# Fitting a nanobody to a UPF0033 domain

The surface our binder covers is mostly helical, with nonpolar side chains lying among acidic and basic ones. It belongs to a UPF0033 domain-containing protein from the TACK group, and the sequence here may be just one domain of that protein.

Target: MRRNTRFIDLRGQKSPFALIRIAKEVKKAKPDEILEFLVDDPETVDEVSPWSERTGNKIISMKKEDSSWIIRIRRRS

Starting nanobody: QVQLVETGGGLVQAGGSLRLSCATSGFEISLYITGWYRQAPGKERELVASIFGKSHLTYADSVKGRFTISRDNAKNTISLEMNSLKPDDTAVYYCNIFSFEDDGESNWGQGTQVTVSS

Backbone model:
């Protein structure tokens, strides 16, 4: 059963602004909190992995649905 | 401690070219979102071009095919090659580095003026 996962809709936002928004939202989250992002910019999707490696925030899942991606990220401890 | 210094601006005739350079210190620029923005009088600052990671490049529609952004990680410089300049390109051009560390912050240079005369 899913609990209080924060959902942020970033459709229509493109690189680099979408990734900047992801980074800022995750930084504001509590340690180990999971956030869910809806993204429709392929460049941003490609950027999430290097961002995750750079910052230590973990990609839990990345699932494409139609022309969008649902990306779940856990804020680092 | 950290600095961004833009150079290469100036006055140029329409159709001309300029190369802007941003010298950075205190950053390993390959690890950040880096780019060029511009602001004309009475307008909001807008993205011109950016680089993230190995090869993720973004250009504003208004400059595609005319401007090329590049990054030299060894020299810690970010450059903007501007060709086929138009009077509408007249603006102050700013180098920017977005850091993911701490609170996620943008770092801006002081800007370099580009003026394109008709």
């Amino acid at each position: 059963m899913r609990r209080n996962t924060r959902f942020i809709d970033l459709r229509g936002q493109k690189s680099p602004f979408a990734l900047i928004r992801i980074a800022k939202e995750v930084k504001k989250a509590k340690p180990d909190e999971i956030l869910e992002f809806l993204v429709d910019d392929p460049e941003t999707v490609d950027e999430v992995s290097p961002w995750s490696e750079r910052t230590g925030n973990k990609i839990i899942s990345m699932k494409k649905e139609d022309s969008s991606w649902i990306i779940r990220i856990r804020r680092r401890s | 401690q950290v600095q961004l210094v833009e150079t290469g601006g100036g006055l140029v005739q329409a159709g001309g070219s300029l190369r802007l350079s941003c010298a950075t210190s205190g950053f390993e620029i390959s690890l950040y979102i880096t780019g060029w923005y511009r602001q004309a009088p009475g307008k909001e600052r807008e993205l011109v071009a950016s680089i993230f990671g190995k090869s993720h490049l973004t250009y504003a529609d208004s400059v595609k095919g005319r401007f090329t952004i590049s990054r030299d990680n060894a020299k810690n410089t970010i450059s903007l090659e501007m060709n086929s300049l138009k009077p509408d390109d007249t603006a102050v051009y700013y180098c920017n580095i977005f850091s993911f560390e701490d609170d996620g912050e943008s770092n801006w240079g002081q800007g370099t003026q580009v003026t394109v005369s008709s």

All structures and outcomes here are computed, and none has been checked by experiment. Numbering runs sequentially along each chain, not by an antibody scheme. Each trial makes one or more swaps in the incumbent, the best binder so far.

## The CDR3 and CDR2 loops

Problem 1. The starting design has no reliable pose on the target, so we cannot say what its residues touch. Is Asp102→Ser, in CDR3, likely to strengthen predicted binding?

Solution. No, it probably weakens it, and the incumbent stays. The variant has no reliable pose either, so there are no contacts to explain the loss.

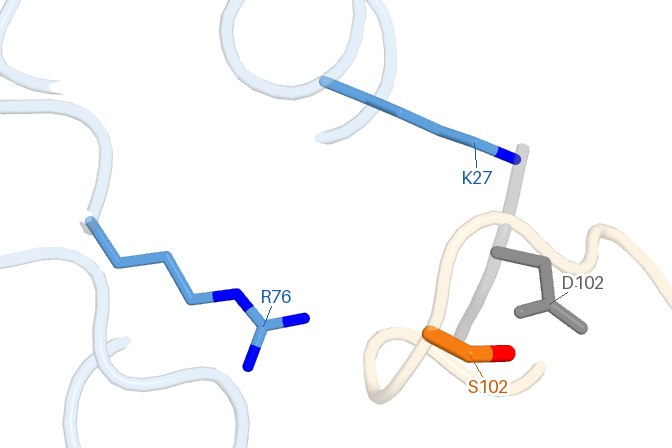
Asp102→Ser is shown with target Lys27 and Arg76, with the old side chain in gray, the new one in orange and target residues in blue. The close-ups each come from a single predicted structure, whose polar contacts are dashed; the description keeps to bonds found in a majority of the models.

Problem 2. Take His56→Arg in CDR2 with Gly104→Asp and Glu105→Ser in CDR3, again with no known contacts. For predicted binding, is this variant an upgrade or a downgrade?

Solution. A downgrade, so we keep the starting design. The binder's placement remains uncertain, and we cannot divide the blame among the swaps.

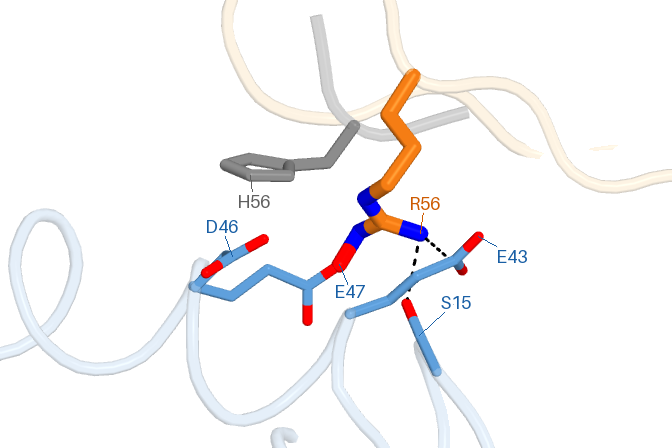
His56→Arg is shown with target Ser15, Glu43, Asp46 and Glu47.

Problem 3. Phe100→Asn, Glu101→Phe and Asp103→Gly alter CDR3 residues whose partners are unknown. Do they bring about stronger modelled binding than the incumbent's?

Solution. No, modelled binding weakens, and the swaps are dropped. They move an aromatic ring one place along the loop and remove two acids, but without a dependable pose we cannot tell what matters.

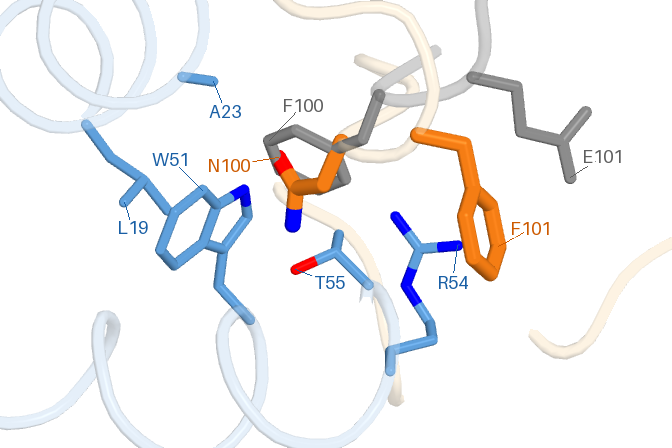
Phe100→Asn and Glu101→Phe are shown with target Leu19, Ala23, Trp51, Arg54 and Thr55.

Problem 4. Binder Phe52, in CDR2, also has no established partner. True or false: Phe52→Met would boost predicted affinity.

Solution. False; predicted affinity goes down, and the incumbent stands. Trading the rigid ring for a flexible chain is not enough to settle the binder on the target.

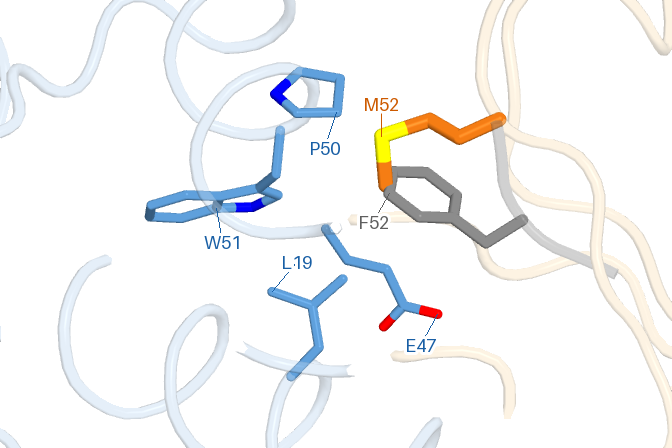
Phe52→Met is shown with target Leu19, Glu47, Pro50 and Trp51.

Problem 5. Now combine Phe52→Met and Gly53→Ala in CDR2 with Phe98→Tyr in CDR3, none with known contacts. Is this set likely to strengthen predicted binding?

Solution. Yes, and by a large margin. All three swaps enter the new incumbent, which has a credible pose. Binder Met52 rests against target Ser15, Pro16, Leu19 and Glu47. Binder Ala53 touches target Pro50 and makes a backbone hydrogen bond to target Glu47, while binder Tyr98 lies against target Ile20 and Lys24.

Methionine may mould to the uneven surface, alanine may steady the loop, and tyrosine plausibly suits a border between nonpolar and charged residues. Since Phe52→Met loses on its own, the gain seems to need at least one of its companions, though we cannot say which.

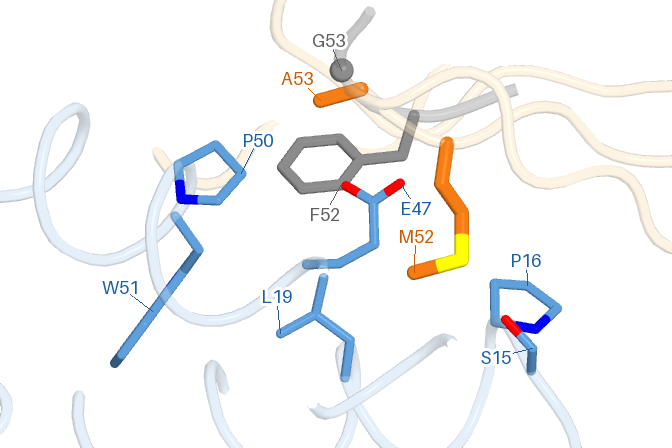
Phe52→Met and Gly53→Ala are shown with target Ser15, Pro16, Leu19, Glu47, Pro50 and Trp51.

## The acidic patch

Problem 6. Binder His56 sits against target Glu43, Asp46 and Glu47, with a hydrogen bond to Asp46. In CDR3, Glu101 only grazes target Lys27 and Arg54, and Ser106 has no lasting contact. Is the variant with His56→Arg, Glu101→Asp and Ser106→Asp a predicted upgrade or downgrade?

Solution. A steep downgrade, and it is discarded. The binder no longer has a well-defined pose, and this trial alone cannot identify the swap responsible.

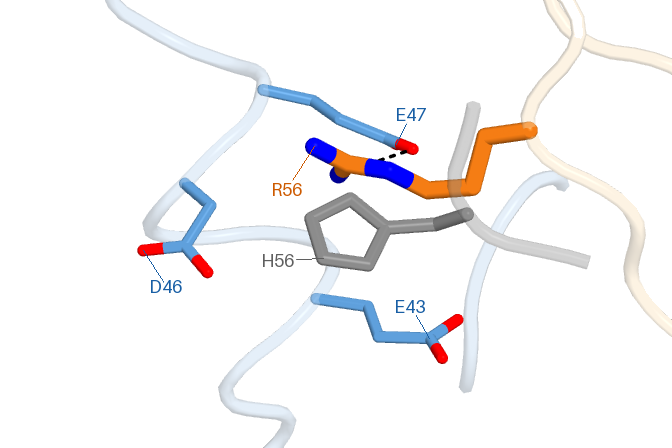
His56→Arg is shown with target Glu43, Asp46 and Glu47.

Problem 7. Consider His56→Arg alone, replacing the ring that lies against those three target acids. Does it bring about stronger computed binding than the incumbent's?

Solution. No, computed binding weakens sharply, so histidine stays. Binder Arg56 touches the same acids and forms a salt bridge with target Asp46, but binder Lys54 loses both its packing and its salt bridge there. Although the charge suits the patch, the long side chain may disturb the fit around it.

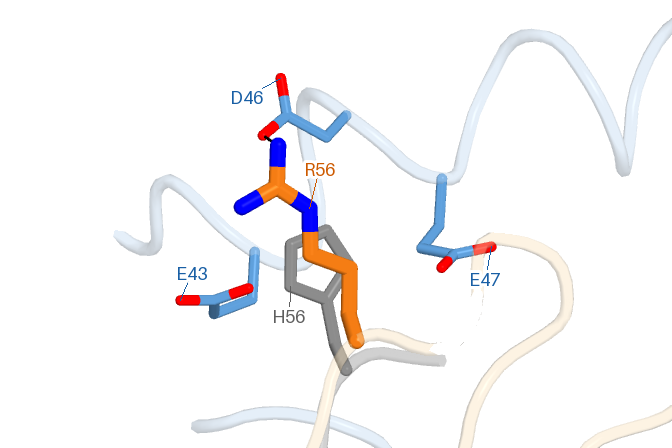
The single swap His56→Arg is shown with target Glu43, Asp46 and Glu47.

## The nonpolar patch and its basic neighbours

Problem 8. Binder Leu31, in CDR1, leans on target Arg54, and binder Tyr98 on target Ile20 and Lys24. True or false: Leu31→Phe with Tyr98→Leu would boost predicted affinity.

Solution. False; predicted affinity falls a long way, and neither swap is kept. Binder Phe31 still meets target Arg54, while binder Leu98 reaches target Ile20 but not Lys24. Elsewhere, binder Ile33 leaves target Ile20, and target Pro16 loses binder Ser50 while gaining binder Leu47 and Thr58. This suggests a shift into a poorer fit, which either swap could cause.

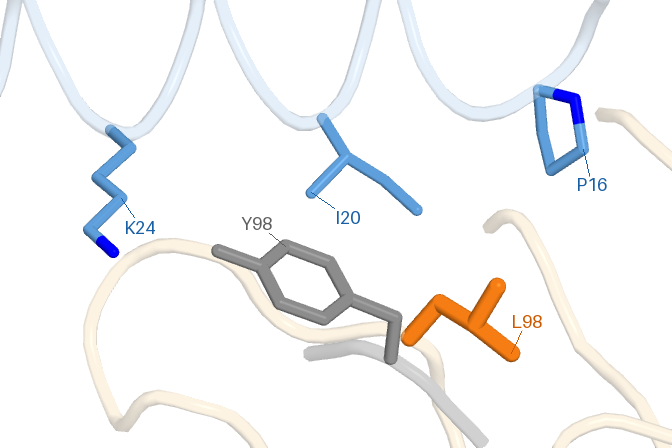
Tyr98→Leu is shown with target Pro16, Ile20 and Lys24.

Problem 9. Binder Glu101 brushes target Lys27 and Arg54, while binder Glu105 has no regular partner. Are Glu101→Asp and Glu105→Gly likely to strengthen predicted binding?

Solution. Yes, likely, and both join the incumbent. Binder Asp101 makes a backbone hydrogen bond to target Lys27, and the unchanged binder Asp102 gains a salt bridge with target Arg76. A shorter acid and a flexible glycine may let CDR3 sit better against these basic residues, but their contributions are not separated.

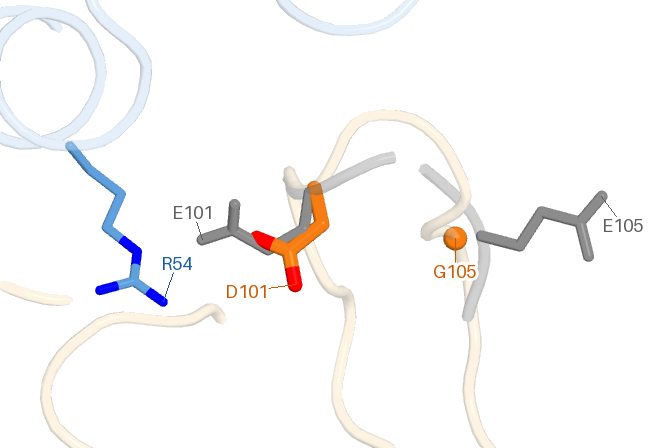
Glu101→Asp and Glu105→Gly are shown with target Arg54.

Problem 10. Binder Leu31 touches target Arg54, Ser50 in CDR2 touches target Pro16, and binder Asp101 has its backbone bond to target Lys27. For modelled binding, do Leu31→Pro, Ser50→Gln and Asp101→Gly make an upgrade or a downgrade?

Solution. A large downgrade, leaving the incumbent in place. The variant cannot be placed reliably. Proline might distort CDR1, glutamine might crowd target Pro16, or glycine might loosen CDR3, but no contacts are available to decide among these ideas.

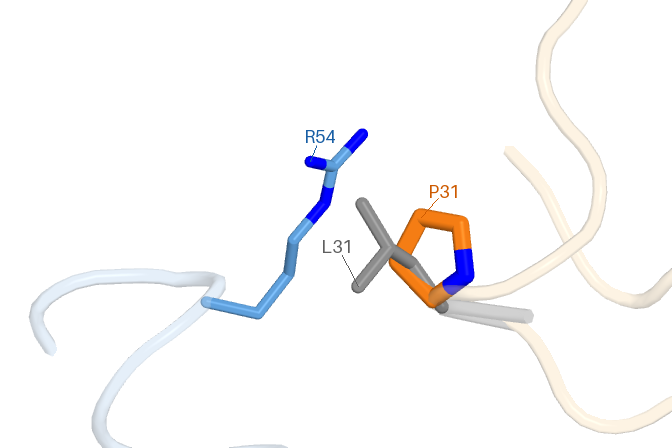
Leu31→Pro is shown with target Arg54, with the variant laid onto the earlier design's pose.

## The rim of the interface

Problem 11. Binder Leu57, in CDR2, makes only glancing contact with target Glu43. Does Leu57→Ala bring about stronger predicted binding?

Solution. No; predicted binding roughly matches the incumbent's, and leucine is retained. Alanine skims target Glu43 just as lightly, which suggests that the larger side chain contributes little here.

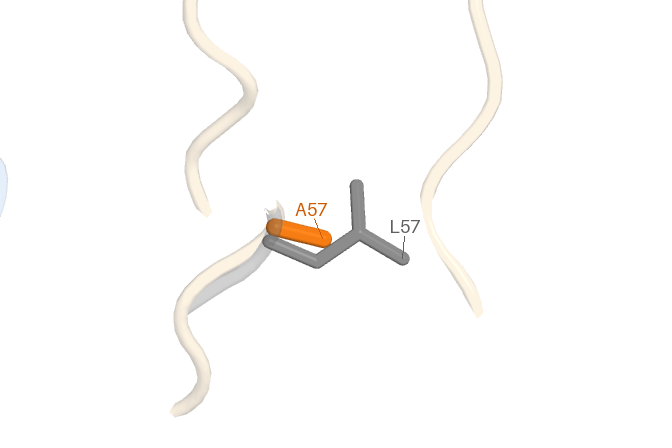
Leu57→Ala is shown, with no target residue close enough to draw.

Problem 12. Binder Ser106, in CDR3, has no consistent contact with the target. True or false: Ser106→Asp would boost computed affinity.

Solution. True, computed affinity goes up, and Asp106 is carried forward. It has no steady partner either, although Leu47 in the binder's framework now meets target Pro16. An effect on loop shape or a distant attraction to basic target residues is possible, but direct contacts do not explain the gain.

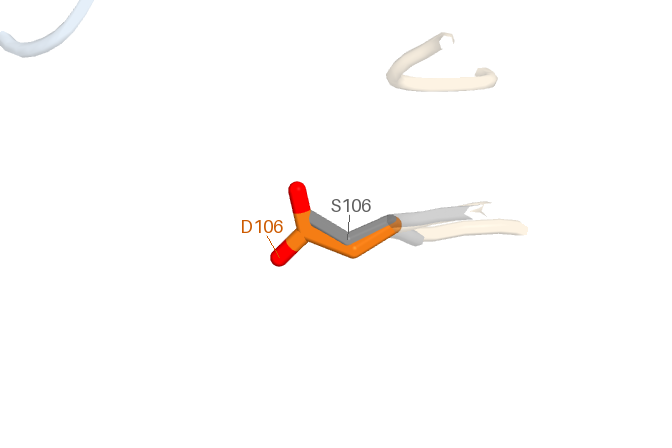
Ser106→Asp is shown, with no target residue near enough to include.

## CDR2 and the neighbouring loops

Problem 13. Binder Tyr32, in CDR1, lies against target Arg54, and binder His56 against the acidic patch. Binder Asp102 has a backbone hydrogen bond to target Lys27 and a salt bridge with target Arg76. Are Tyr32→Asp, His56→Arg and Asp102→Ser likely to strengthen predicted binding?

Solution. No, they probably weaken it greatly, and none is adopted. Binder Asp32 and Arg56 form salt bridges with target Arg54 and Asp46, respectively. However, binder Ser102 lacks the bridge to target Arg76 and scarcely reaches Lys27. Binder Ser50 also leaves target Pro16, and binder Ala53 loses target Glu47 and Pro50. The new charge pairs apparently cannot make up for these losses.

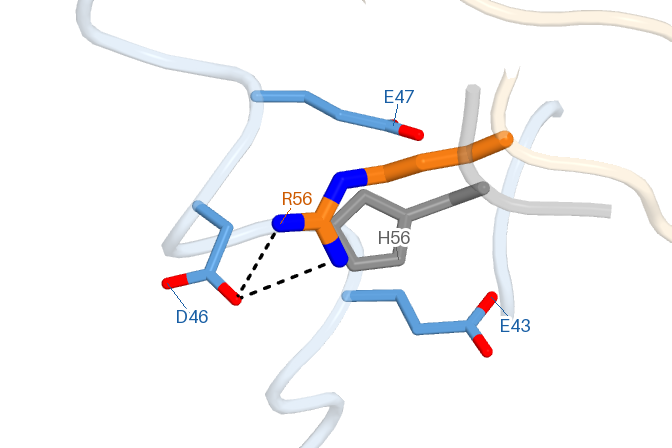
His56→Arg, one of this trial's swaps, is shown with target Glu43, Asp46 and Glu47.

Problem 14. In the present incumbent, His56 still contacts target Glu43, Asp46 and Glu47 and hydrogen-bonds to Asp46. With CDR3 now altered, is His56→Arg alone a predicted upgrade or downgrade?

Solution. Again a large downgrade, so histidine remains. Arginine forms salt bridges with both target Glu43 and Asp46, yet binder Leu47 loses target Pro16. Both trials of this single swap cost contacts elsewhere, though different ones. We can infer that the compact ring suits the overall fit better than a long, charged chain.

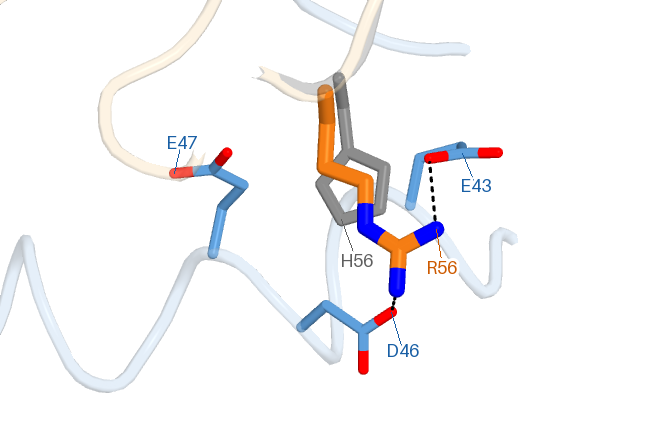
His56→Arg is shown on its own with target Glu43, Asp46 and Glu47.

Problem 15. Binder Ser55, in CDR2, just grazes target Glu47. Does Ser55→Gly bring about stronger modelled binding than the incumbent's?

Solution. No; modelled binding is about level, and serine stays. Glycine keeps the same faint contact, so the serine hydroxyl appears to add little.

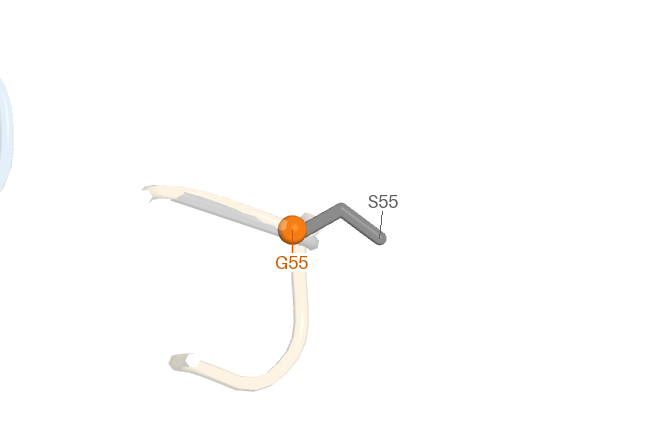
Ser55→Gly is shown, with no target residue close enough to draw.

Problem 16. Binder Ser50 nestles against target Pro16. True or false: Ser50→Glu would boost predicted affinity.

Solution. False; predicted affinity drops steeply, and the incumbent holds. The variant has no trustworthy pose. A long, charged side chain probably fits poorly beside the target's nonpolar proline ring. The earlier loss with glutamine is consistent with a size limit, although other swaps accompany it.

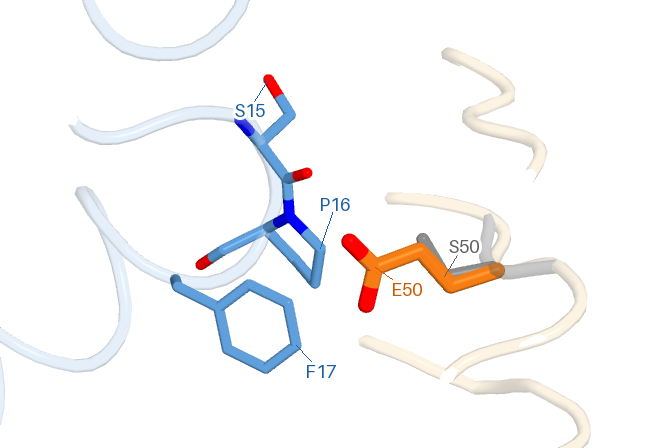
Ser50→Glu is shown with target Ser15, Pro16 and Phe17, with the variant laid onto the earlier design's pose.

## The whole interface

The best design overall comes from trial 12 and carries Phe52→Met, Gly53→Ala, Phe98→Tyr, Glu101→Asp, Glu105→Gly and Ser106→Asp. Its interface is modelled with confidence, and it is predicted to bind far better than the start.

Final nanobody: QVQLVETGGGLVQAGGSLRLSCATSGFEISLYITGWYRQAPGKERELVASIMAKSHLTYADSVKGRFTISRDNAKNTISLEMNSLKPDDTAVYYCNIYSFDDDGGDNWGQGTQVTVSS

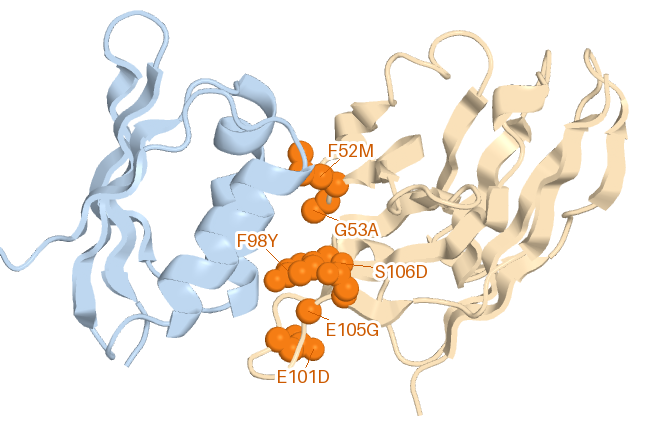
The whole final complex is shown with the target in pale blue, the binder in pale orange and the side chains that differ from the start as orange spheres.

So what does this target want? The predictions favor nonpolar cover for its Pro16, Phe17, Leu19, Ile20, Ala23 and Trp51, supplied by binder Ile33, Leu47, Met52, Tyr98 and Phe100. Binder Met52, Ala53 and Tyr98 are supported as a set. Binder Leu31 and Tyr32 lie against target Arg54, and binder Thr58 hydrogen-bonds to the backbone of target Ser15, though none of these three is tested alone.

At the acidic patch, the favored binder has a small Ala53 with a backbone bond to target Glu47, Lys54 paired with target Asp46, and a compact His56. In CDR3, the predictions favor aspartates at 101 and 102 by target Lys27, with the latter also bridging to target Arg76. Binder Gly105 accompanies them, and Asp106 seems to help indirectly. Binder positions 55 and 57 tolerate the smaller residues tried, without benefit.

Above all, the predictions argue against arginine at binder position 56, despite its salt bridges, and against glutamate, and perhaps other long side chains, at binder position 50. On this surface, they favor preserving the surrounding fit over adding a charge pair at its expense.